# Tuning a nanobody against a tail assembly chaperone

Target, a tail assembly chaperone (possibly a single domain of it): MGAAEFKLTAPIKRGEDTIEVLELREPTAKDIKVLGFPITGEKRVDAAVVYDYIERLAAIPPSTVDQISASDFIGLMALVLGFFGGAPE

Starting nanobody (VHH): EVQLVESGGGLVQAGGSLRLSCAASGSLAGVLFIGWYRQAPGKQRVVVASIINSGILLYSNSVKGRFTISRDNAKNTVYLQMNSLKPEDTAVYYCWLLDSDLLQYWGQGTQVTVSS

Backbone model:
Amino acid sequence: MGAAEFKLTAPIKRGEDTIEVLELREPTAKDIKVLGFPITGEKRVDAAVVYDYIERLAAIPPSTVDQISASDFIGLMALVLGFFGGAPE
Amino acid sequence: EVQLVESGGGLVQAGGSLRLSCAASGSLAGVLFIGWYRQAPGKQRVVVASIINSGILLYSNSVKGRFTISRDNAKNTVYLQMNSLKPEDTAVYYCWLLDSDLLQYWGQGTQVTVSS
């Protein structure tokens, strides 16, 4: 089980703390039970579910997730989708 | 719809190098990210490297320092330079992208086999 690190290009705040790096733990079966899959059908991505995975896997509140820049969010989407991927073999 | 075609796989001895290519059938402008994942027999897929539309490069910890992702916008092609290859790098490598409509696309894969 490995963590993924993502260095934000636009730092965000959690309370008085400045966050420059997010660490995302690997999802478990429990996370999938709670959140579902971020992929619907064969290939469409549900960005709202990705948002929920960022919140849960990085252990940051929605008010902190809301601050993530659009370009950094796209990078985090790649990390989150990397845990799930596309069509199974 | 975008078609992705991987090439450059093959058999190589441990410590060797390979360069994978991923040719896209259309422009890569506007895609949110493009990158590579791999899947070894009997194992879950693993994201290897990606390029975000902002230009940020992402690598998994297992390949940092050994693999380099790059792209040639004029040729609509993405590359994965793989150095210091290890037997555990043996897998089918897939090119993969997310477009601006949040649709994912994958190529057919190219086999990389690293012998000890």
């Amino acid at each position: 089980m490995g963590a993924a690190e993502f260095k934000l290009t636009a730092p965000i705040k959690r309370g008085e703390d400045t966050i420059e790096v997010l660490e995302l733990r690997e999802p478990t079966a429990k996370d999938i039970k709670v959140l579902g899959f971020p992929i619907t059908g064969e290939k469409r991505v549900d960005a709202a579910v990705v948002y929920d995975y960022i919140e849960r896997l990085a252990a940051i509140p929605p008010s902190t997730v809301d601050q993530i820049s659009a370009s950094d969010f796209i990078g985090l989407m790649a990390l989150v989708l990397g845990f799930f991927g596309g069509a199974p073999e | 719809e975008v078609q992705l075609v991987e090439s450059g796989g093959g058999l190589v001895q441990a410590g060797g190098s390979l360069r994978l290519s991923c040719a896209a059938s259309g422009s890569l402008a506007g895609v949110l990210f493009i990158g590579w994942y791999r899947q070894a027999p009997g194992k879950q897929r693993v994201v290897v490297a990606s390029i975000i539309n902002s230009g940020i490069l992402l690598y998994s910890n297992s390949v940092k320092g050994r693999f380099t992702i790059s792209r040639d916008n004029a040729k609509n092609t993405v590359y994965l330079q793989m150095n210091s290859l290890k037997p555990e790098d043996t897998a089918v490598y897939y090119c993969w992208l997310l477009d601006s409509d949040l649709l994912q696309y994958w190529g057919q894969g190219t086999q990389v086999t690293v012998s000890s």

The site combined a largely nonpolar helical face of the target, including I74, A78 and L81, with a strand running through K43, R44 and V45. Target F6 and the loop around G85 flanked these surfaces. The nanobody's CDR1 and CDR2 covered the helix, while CDR3 lay along the strand and formed backbone hydrogen bonds with it. Residues are numbered sequentially along each chain, not by an antibody scheme.

All structures and binding outcomes here are predictions, with no measured affinities behind them.

## 1. Positions 34 and 104

The first candidate changed I to A at position 34 and Q to L at position 104, and the model rated it more likely to bind than the start. Binder residue 34 had no consistent contact with the target in either form. In CDR3, Q104 had rested against target K43 and V45 and hydrogen-bonded to the K43 backbone. Leucine kept all this and also reached target I39.

A nonpolar side chain plausibly suited the patch formed by I39, V45 and the hydrocarbon part of K43, although an indirect effect of A34 could not be excluded. Binder D101 lost its bond to target R44, but both substitutions went forward in what became the current lead.

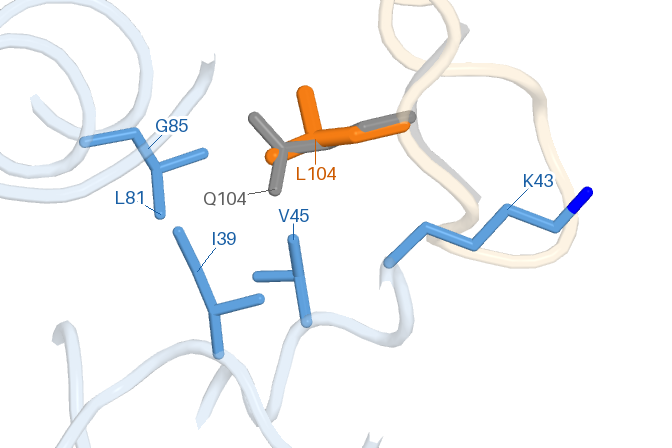
Q to L at binder position 104 near target I39, K43 and V45, with the old side chain gray, the new one orange and target residues blue. Throughout, dashed lines are the polar contacts of just the one model drawn; the text counts only contacts that most of the models share.

## 2. Positions 50, 102 and 105

Next came S to W at position 50, L to A at position 102 and Y to W at position 105. By the model, this candidate was more likely to bind. In CDR2, serine had only grazed target A78, whereas tryptophan spread across F6, G75, A78 and L79 and hydrogen-bonded to the G75 backbone.

Binder A102 gave up leucine's packing against target V45 but kept the backbone bond, which needs no particular side chain. Binder W105 lay against target K43, as tyrosine had. The added surface at position 50 was the most visible change, but no substitution was tested alone. The current lead took on all three.

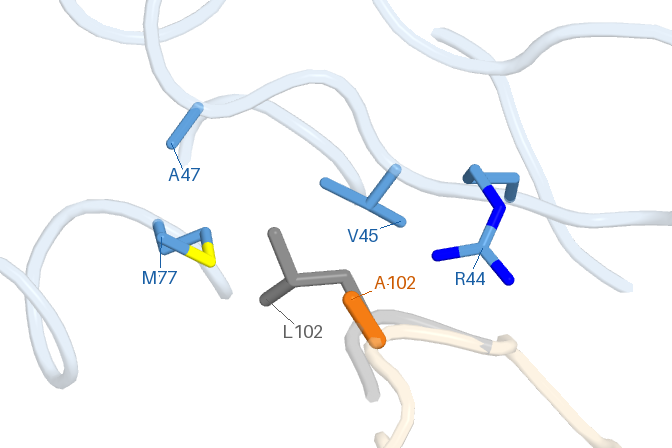
L to A at binder position 102, beside target R44, V45 and M77.

## 3. Positions 33, 101 and 103

Changing F to I at position 33, D to Y at position 101 and L to I at position 103 made predicted binding far less likely. The two CDR3 residues kept their contacts with the target strand. In CDR1, F33 had covered target A78 and L81, while isoleucine met I74, M77 and A78 and left L81. Binder W50 also lost target F6. The shorter, branched residue 33 may have fitted the helix less well, and the candidate was dropped.

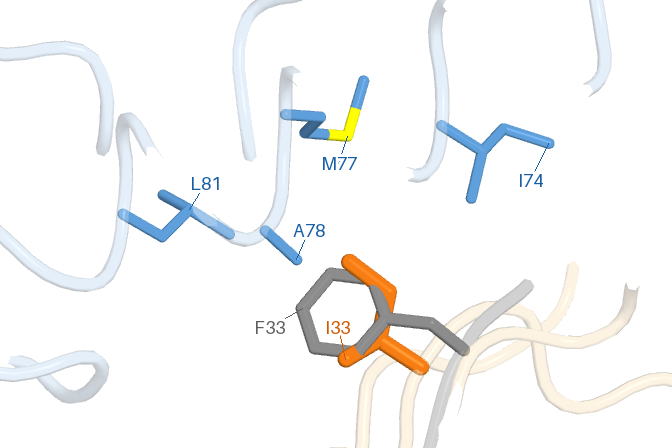
F to I at binder position 33, with target I74, M77, A78 and L81.

## 4. Positions 58, 98 and 104

This candidate carried L to F at position 58, L to F at position 98 and L to I at position 104. It was much less likely to bind, by the model, which could not place it reliably. In the current lead, binder L58 touched target F6, L98 touched V45 and M77, and L104 touched I39 and L81. All three substitutions stayed hydrophobic, which suggested a problem of shape, but there were no dependable new contacts to check.

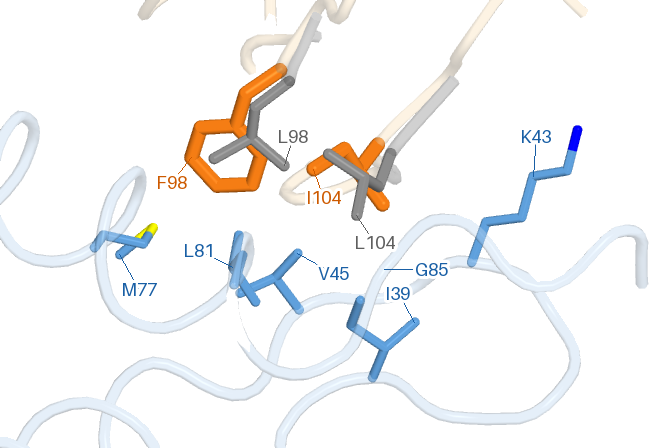
L to I at binder position 104 and L to F at position 98, with target I39, V45, M77 and L81.

## 5. Positions 58, 103 and 104

L to F at position 58 and L to I at position 104 returned alongside L to G at position 103. Predicted likelihood of binding again fell sharply, and the docking remained uncertain. Glycine removed a side chain that had lain along target K43 and R44, and it may have loosened CDR3. The substitutions shared with candidate 4 were also suspects, and the current lead stayed.

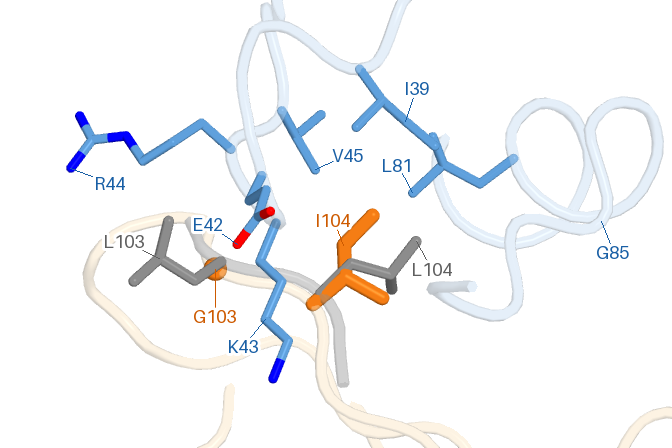
L to I at binder position 104 and L to G at position 103, near target I39, K43, R44 and V45.

## 6. Positions 52, 102 and 105

With I to T at position 52, A to L at position 102 and W to Y at position 105, the model judged the nanobody less likely to bind. Binder T52 kept target I74 but lost S71. Binder L102 added packing against target V45 and M77, while Y105 only brushed K43, and W50 lost target F6. The gain at position 102 apparently did not offset the losses, and nothing was kept.

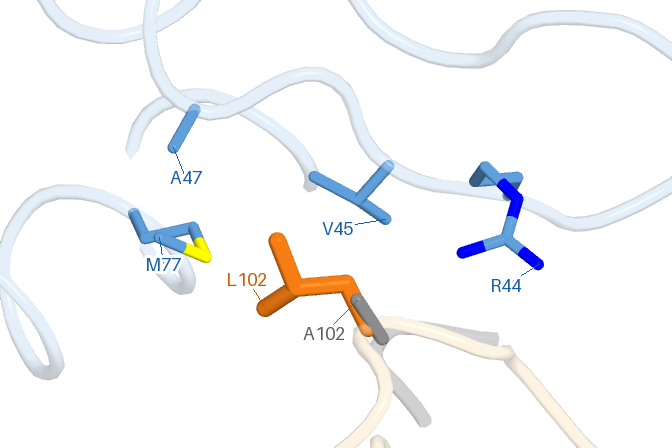
A to L at binder position 102, next to target V45 and M77.

## 7. Positions 50, 56 and 104

The substitutions were W to S at position 50, I to R at position 56 and L to Q at position 104, and modelled binding became far less likely. Binder I56 had only skimmed target T9 and S71. Arginine leaned on T9, bonded to the K7 backbone and formed a salt bridge with D72.

Meanwhile, binder S50 surrendered tryptophan's broad contact, and Q104 touched target V45 in place of I39 and L81. Exposed polar bonds compete with water, so they may have been poor compensation for the lost nonpolar packing. The current lead was unchanged.

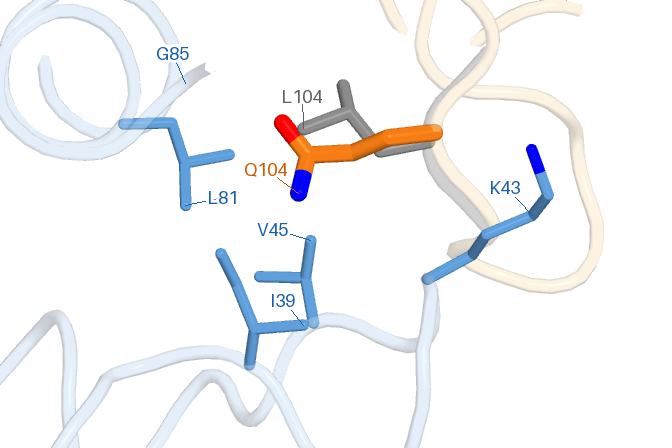
L to Q at binder position 104, among target I39, K43, V45 and L81.

## 8. Positions 50, 52 and 102

Combining W to S at position 50, I to T at position 52 and A to L at position 102 gave a candidate that the model found more likely to bind. Binder S50 again barely reached target A78, T52 held I74 without S71, and L102 kept the backbone bond to V45. Elsewhere, binder L32 gained target I74, F33 gained M77 and framework Y37 gained A87.

The edited residues' own contacts did not explain the improvement, though removing bulk may have let the nanobody settle differently. Clearly W50 was dispensable here. Candidate 6 had also contained T52 and L102, so the difference between those two candidates lay at positions 50 and 105. This one became the current lead.

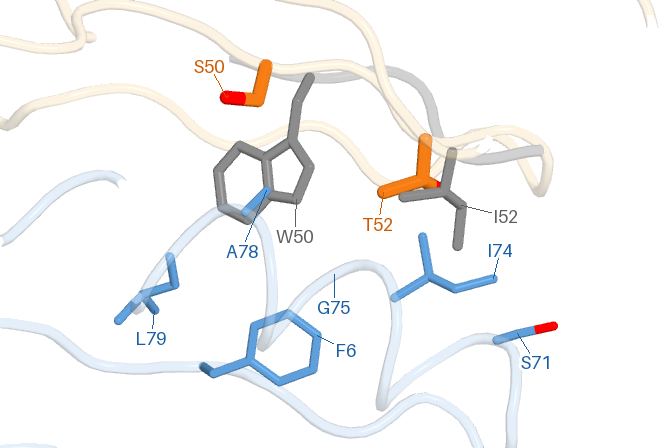
W to S at binder position 50 and I to T at position 52, facing target F6, I74, G75 and A78.

## 9. Positions 33, 58 and 105

F to M at position 33, L to F at position 58 and W to Y at position 105 left the design much less likely to bind, by the model. Binder M33 kept target M77 and A78 but, like isoleucine earlier, missed L81. Binder F58 moved from target F6 to L79, and Y105 had no lasting hold on K43. With three anchors altered together, the blame could not be divided, and the candidate was set aside.

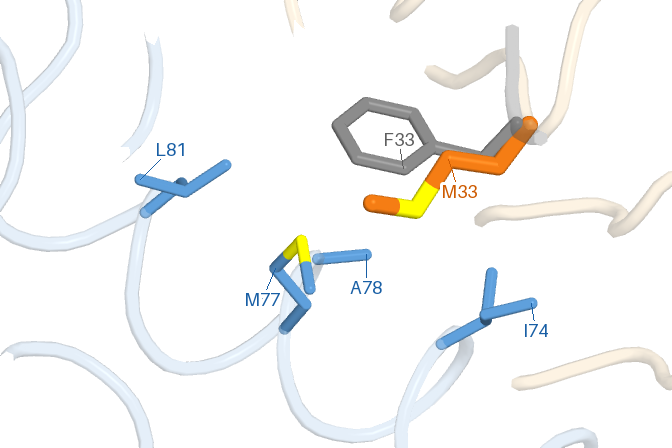
F to M at binder position 33, against target M77, A78 and L81.

## 10. Positions 53 and 104

A large drop in predicted likelihood of binding followed N to S at position 53 and L to F at position 104. Binder residue 53 lost only a faint touch on target I74. Binder F104 retained target I39, K43, V45 and the backbone bond, and even added L81. These contacts did not account for the result. The ring may have fitted awkwardly, or N53 may have supported CDR2, and neither substitution was kept.

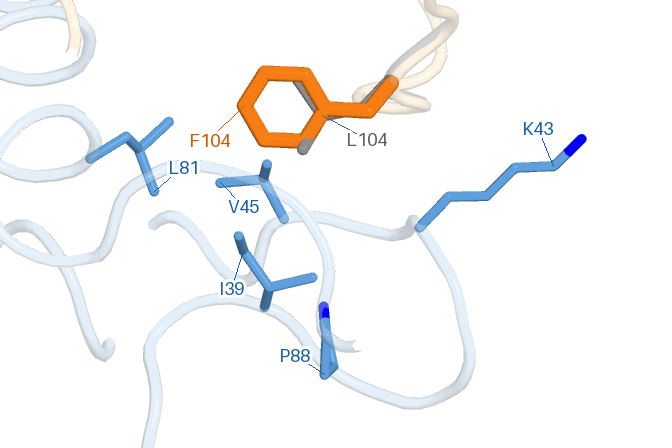
L to F at binder position 104, with target I39, K43, V45 and L81.

## 11. Positions 50, 53 and 104

Here the edits were S to T at position 50, N to D at position 53 and L to R at position 104, and the model considered binding far less likely. Binder residues 50 and 53 stayed at the fringes of target A78 and I74. Binder R104 kept target I39 and the backbone bond but stopped packing against K43 and V45. A positive charge on a nonpolar patch beside a lysine was a plausible liability, and the current lead remained.

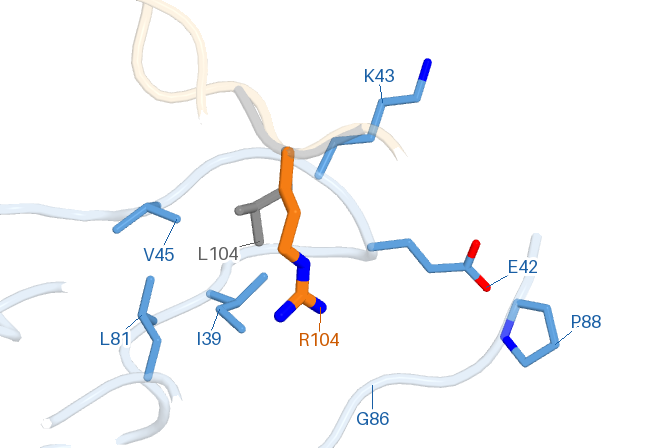
L to R at binder position 104, near target I39, E42, K43 and V45.

## 12. Positions 32 and 58

Pairing L to A at position 32 with L to Y at position 58 produced a candidate much less likely to bind, by the model. Binder A32 hardly reached target I74, which leucine had covered. Binder Y58 left target F6 for L79, just as phenylalanine had, suggesting that a ring did not fit leucine's spot. Either change could have been costly, and both were discarded.

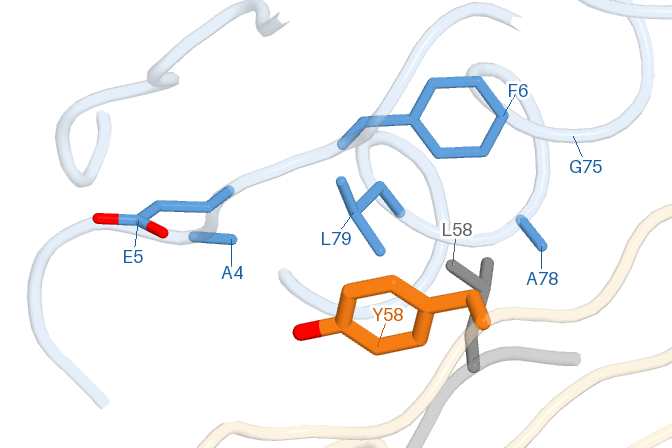
L to Y at binder position 58, with target F6, G75 and L79.

## 13. Positions 56 and 105

After I to K at position 56 and W to Y at position 105, predicted binding was less likely. Binder I56 had rested on target F6 and T9. Lysine kept F6 and hydrogen-bonded to T9 and the K7 backbone. Binder Y105 once more made little contact with target K43, although E1 gained a salt bridge to it. As in candidate 7, extra polar bonds came without an overall gain, so the current lead stood.

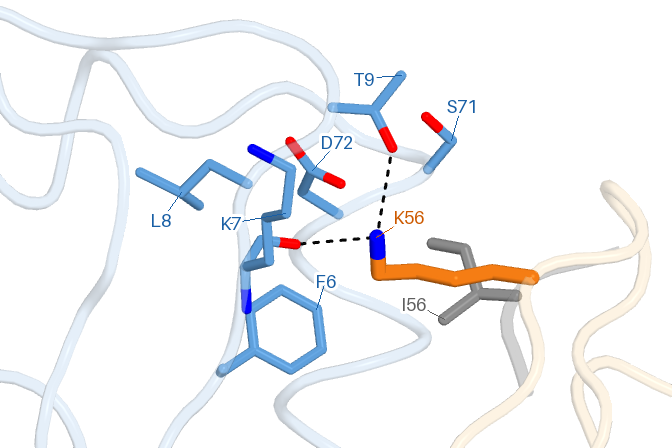
I to K at binder position 56, beside target F6, K7 and T9.

## 14. Positions 52 and 104

The model rated T to Y at position 52 with L to D at position 104 far less likely to bind and found no trustworthy arrangement for the complex. Tyrosine may have crowded target I74, where threonine had sat. Aspartate would have brought a charge to the nonpolar patch at target I39 and V45. Both explanations remained conjecture, and the candidate went no further.

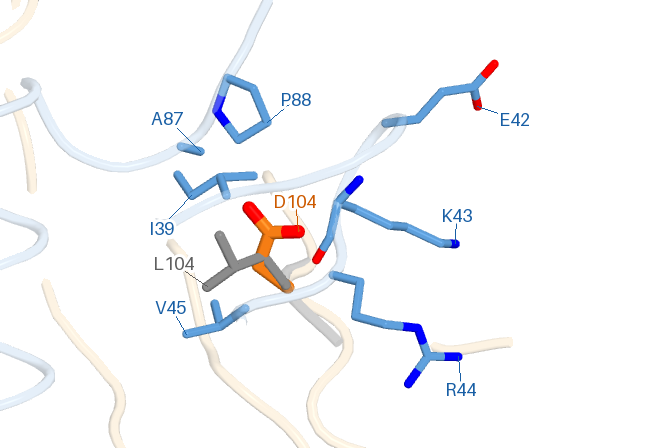
L to D at binder position 104, with the variant overlaid on the earlier design's pose near target I39, K43 and V45.

## 15. Positions 54, 58 and 104

S to A at position 54, L to I at position 58 and L to I at position 104 lowered the modelled likelihood of binding. Binder residue 54 remained only loosely near target S71, and I58 kept F6 while adding G75. Binder I104 held target I39, V45 and the backbone bond but lost its packing against K43. Binder Y37 and W96 also lost target A87. Even shifting a side chain's branch point may have disturbed the fit, and the leucines stayed.

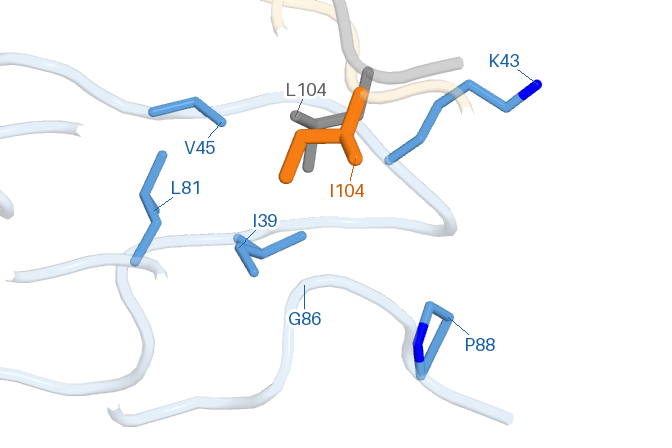
L to I at binder position 104, alongside target I39, K43 and V45.

## 16. Positions 33 and 104

With F to Y at position 33 and L to Y at position 104, binding was far less likely, by the model. Binder Y33 kept target A78 and L81 but lost M77. Binder Y104 kept target K43, V45 and the backbone bond but lost I39. Both substitutions brought hydroxyl groups to mostly nonpolar surfaces, a possible reason for the decline, and neither was adopted.

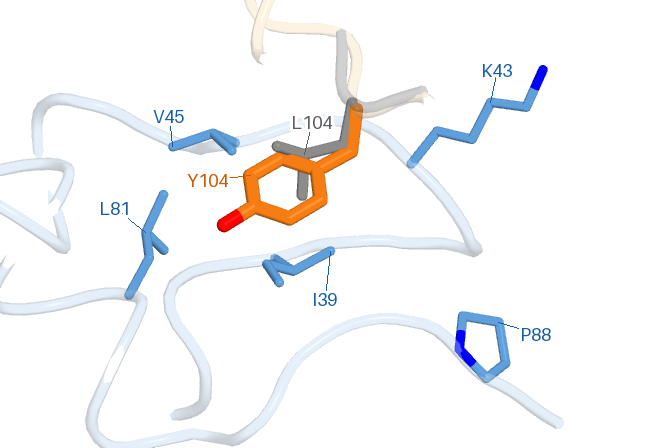
L to Y at binder position 104, near target I39, K43, V45 and L81.

## The resulting design

Candidate 8 was the best overall. By the model, it was far more likely to bind than the start, and its interface was predicted with confidence. Its net substitutions were I to A at position 34, I to T at position 52, Q to L at position 104 and Y to W at position 105.

Final nanobody: EVQLVESGGGLVQAGGSLRLSCAASGSLAGVLFAGWYRQAPGKQRVVVASITNSGILLYSNSVKGRFTISRDNAKNTVYLQMNSLKPEDTAVYYCWLLDSDLLLWWGQGTQVTVSS

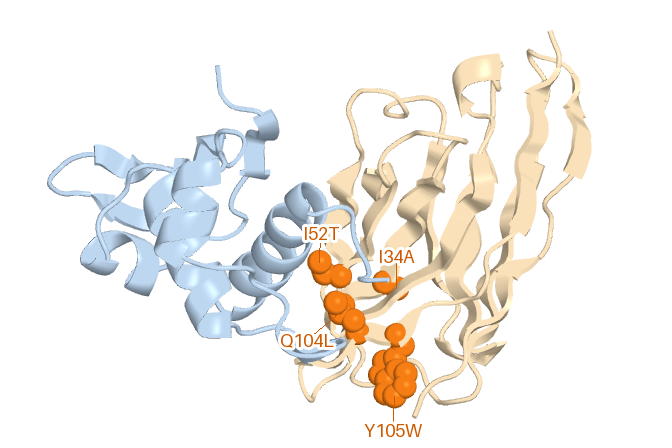
The whole final complex, with the target pale blue, the binder pale orange and side chains that differ from the start as orange spheres.

## What this target wants from a binder

The predictions favored well-fitted nonpolar side chains around a CDR3 whose backbone paired with target K43 to V45. Along that strand, the preferred binder residues were leucine at position 104, against target I39, K43 and V45, and tryptophan at position 105, against K43. On the helix, they were phenylalanine at position 33, over target M77, A78 and L81, with L32 and a compact T52 at I74. Binder I56 and L58 covered target F6, while Y37, R45, W96 and W106 engaged the loop from G85 to P88. A small serine sufficed at position 50.

The predictions argued against rings at position 58, tyrosine at position 105, long basic residues at position 56 and replacing F33. At position 104, polar, charged and aromatic residues all fared worse than leucine, as did isoleucine. Because substitutions always came in groups, these preferences were inferred from recurring patterns, and added contacts alone were an unreliable guide to predicted binding.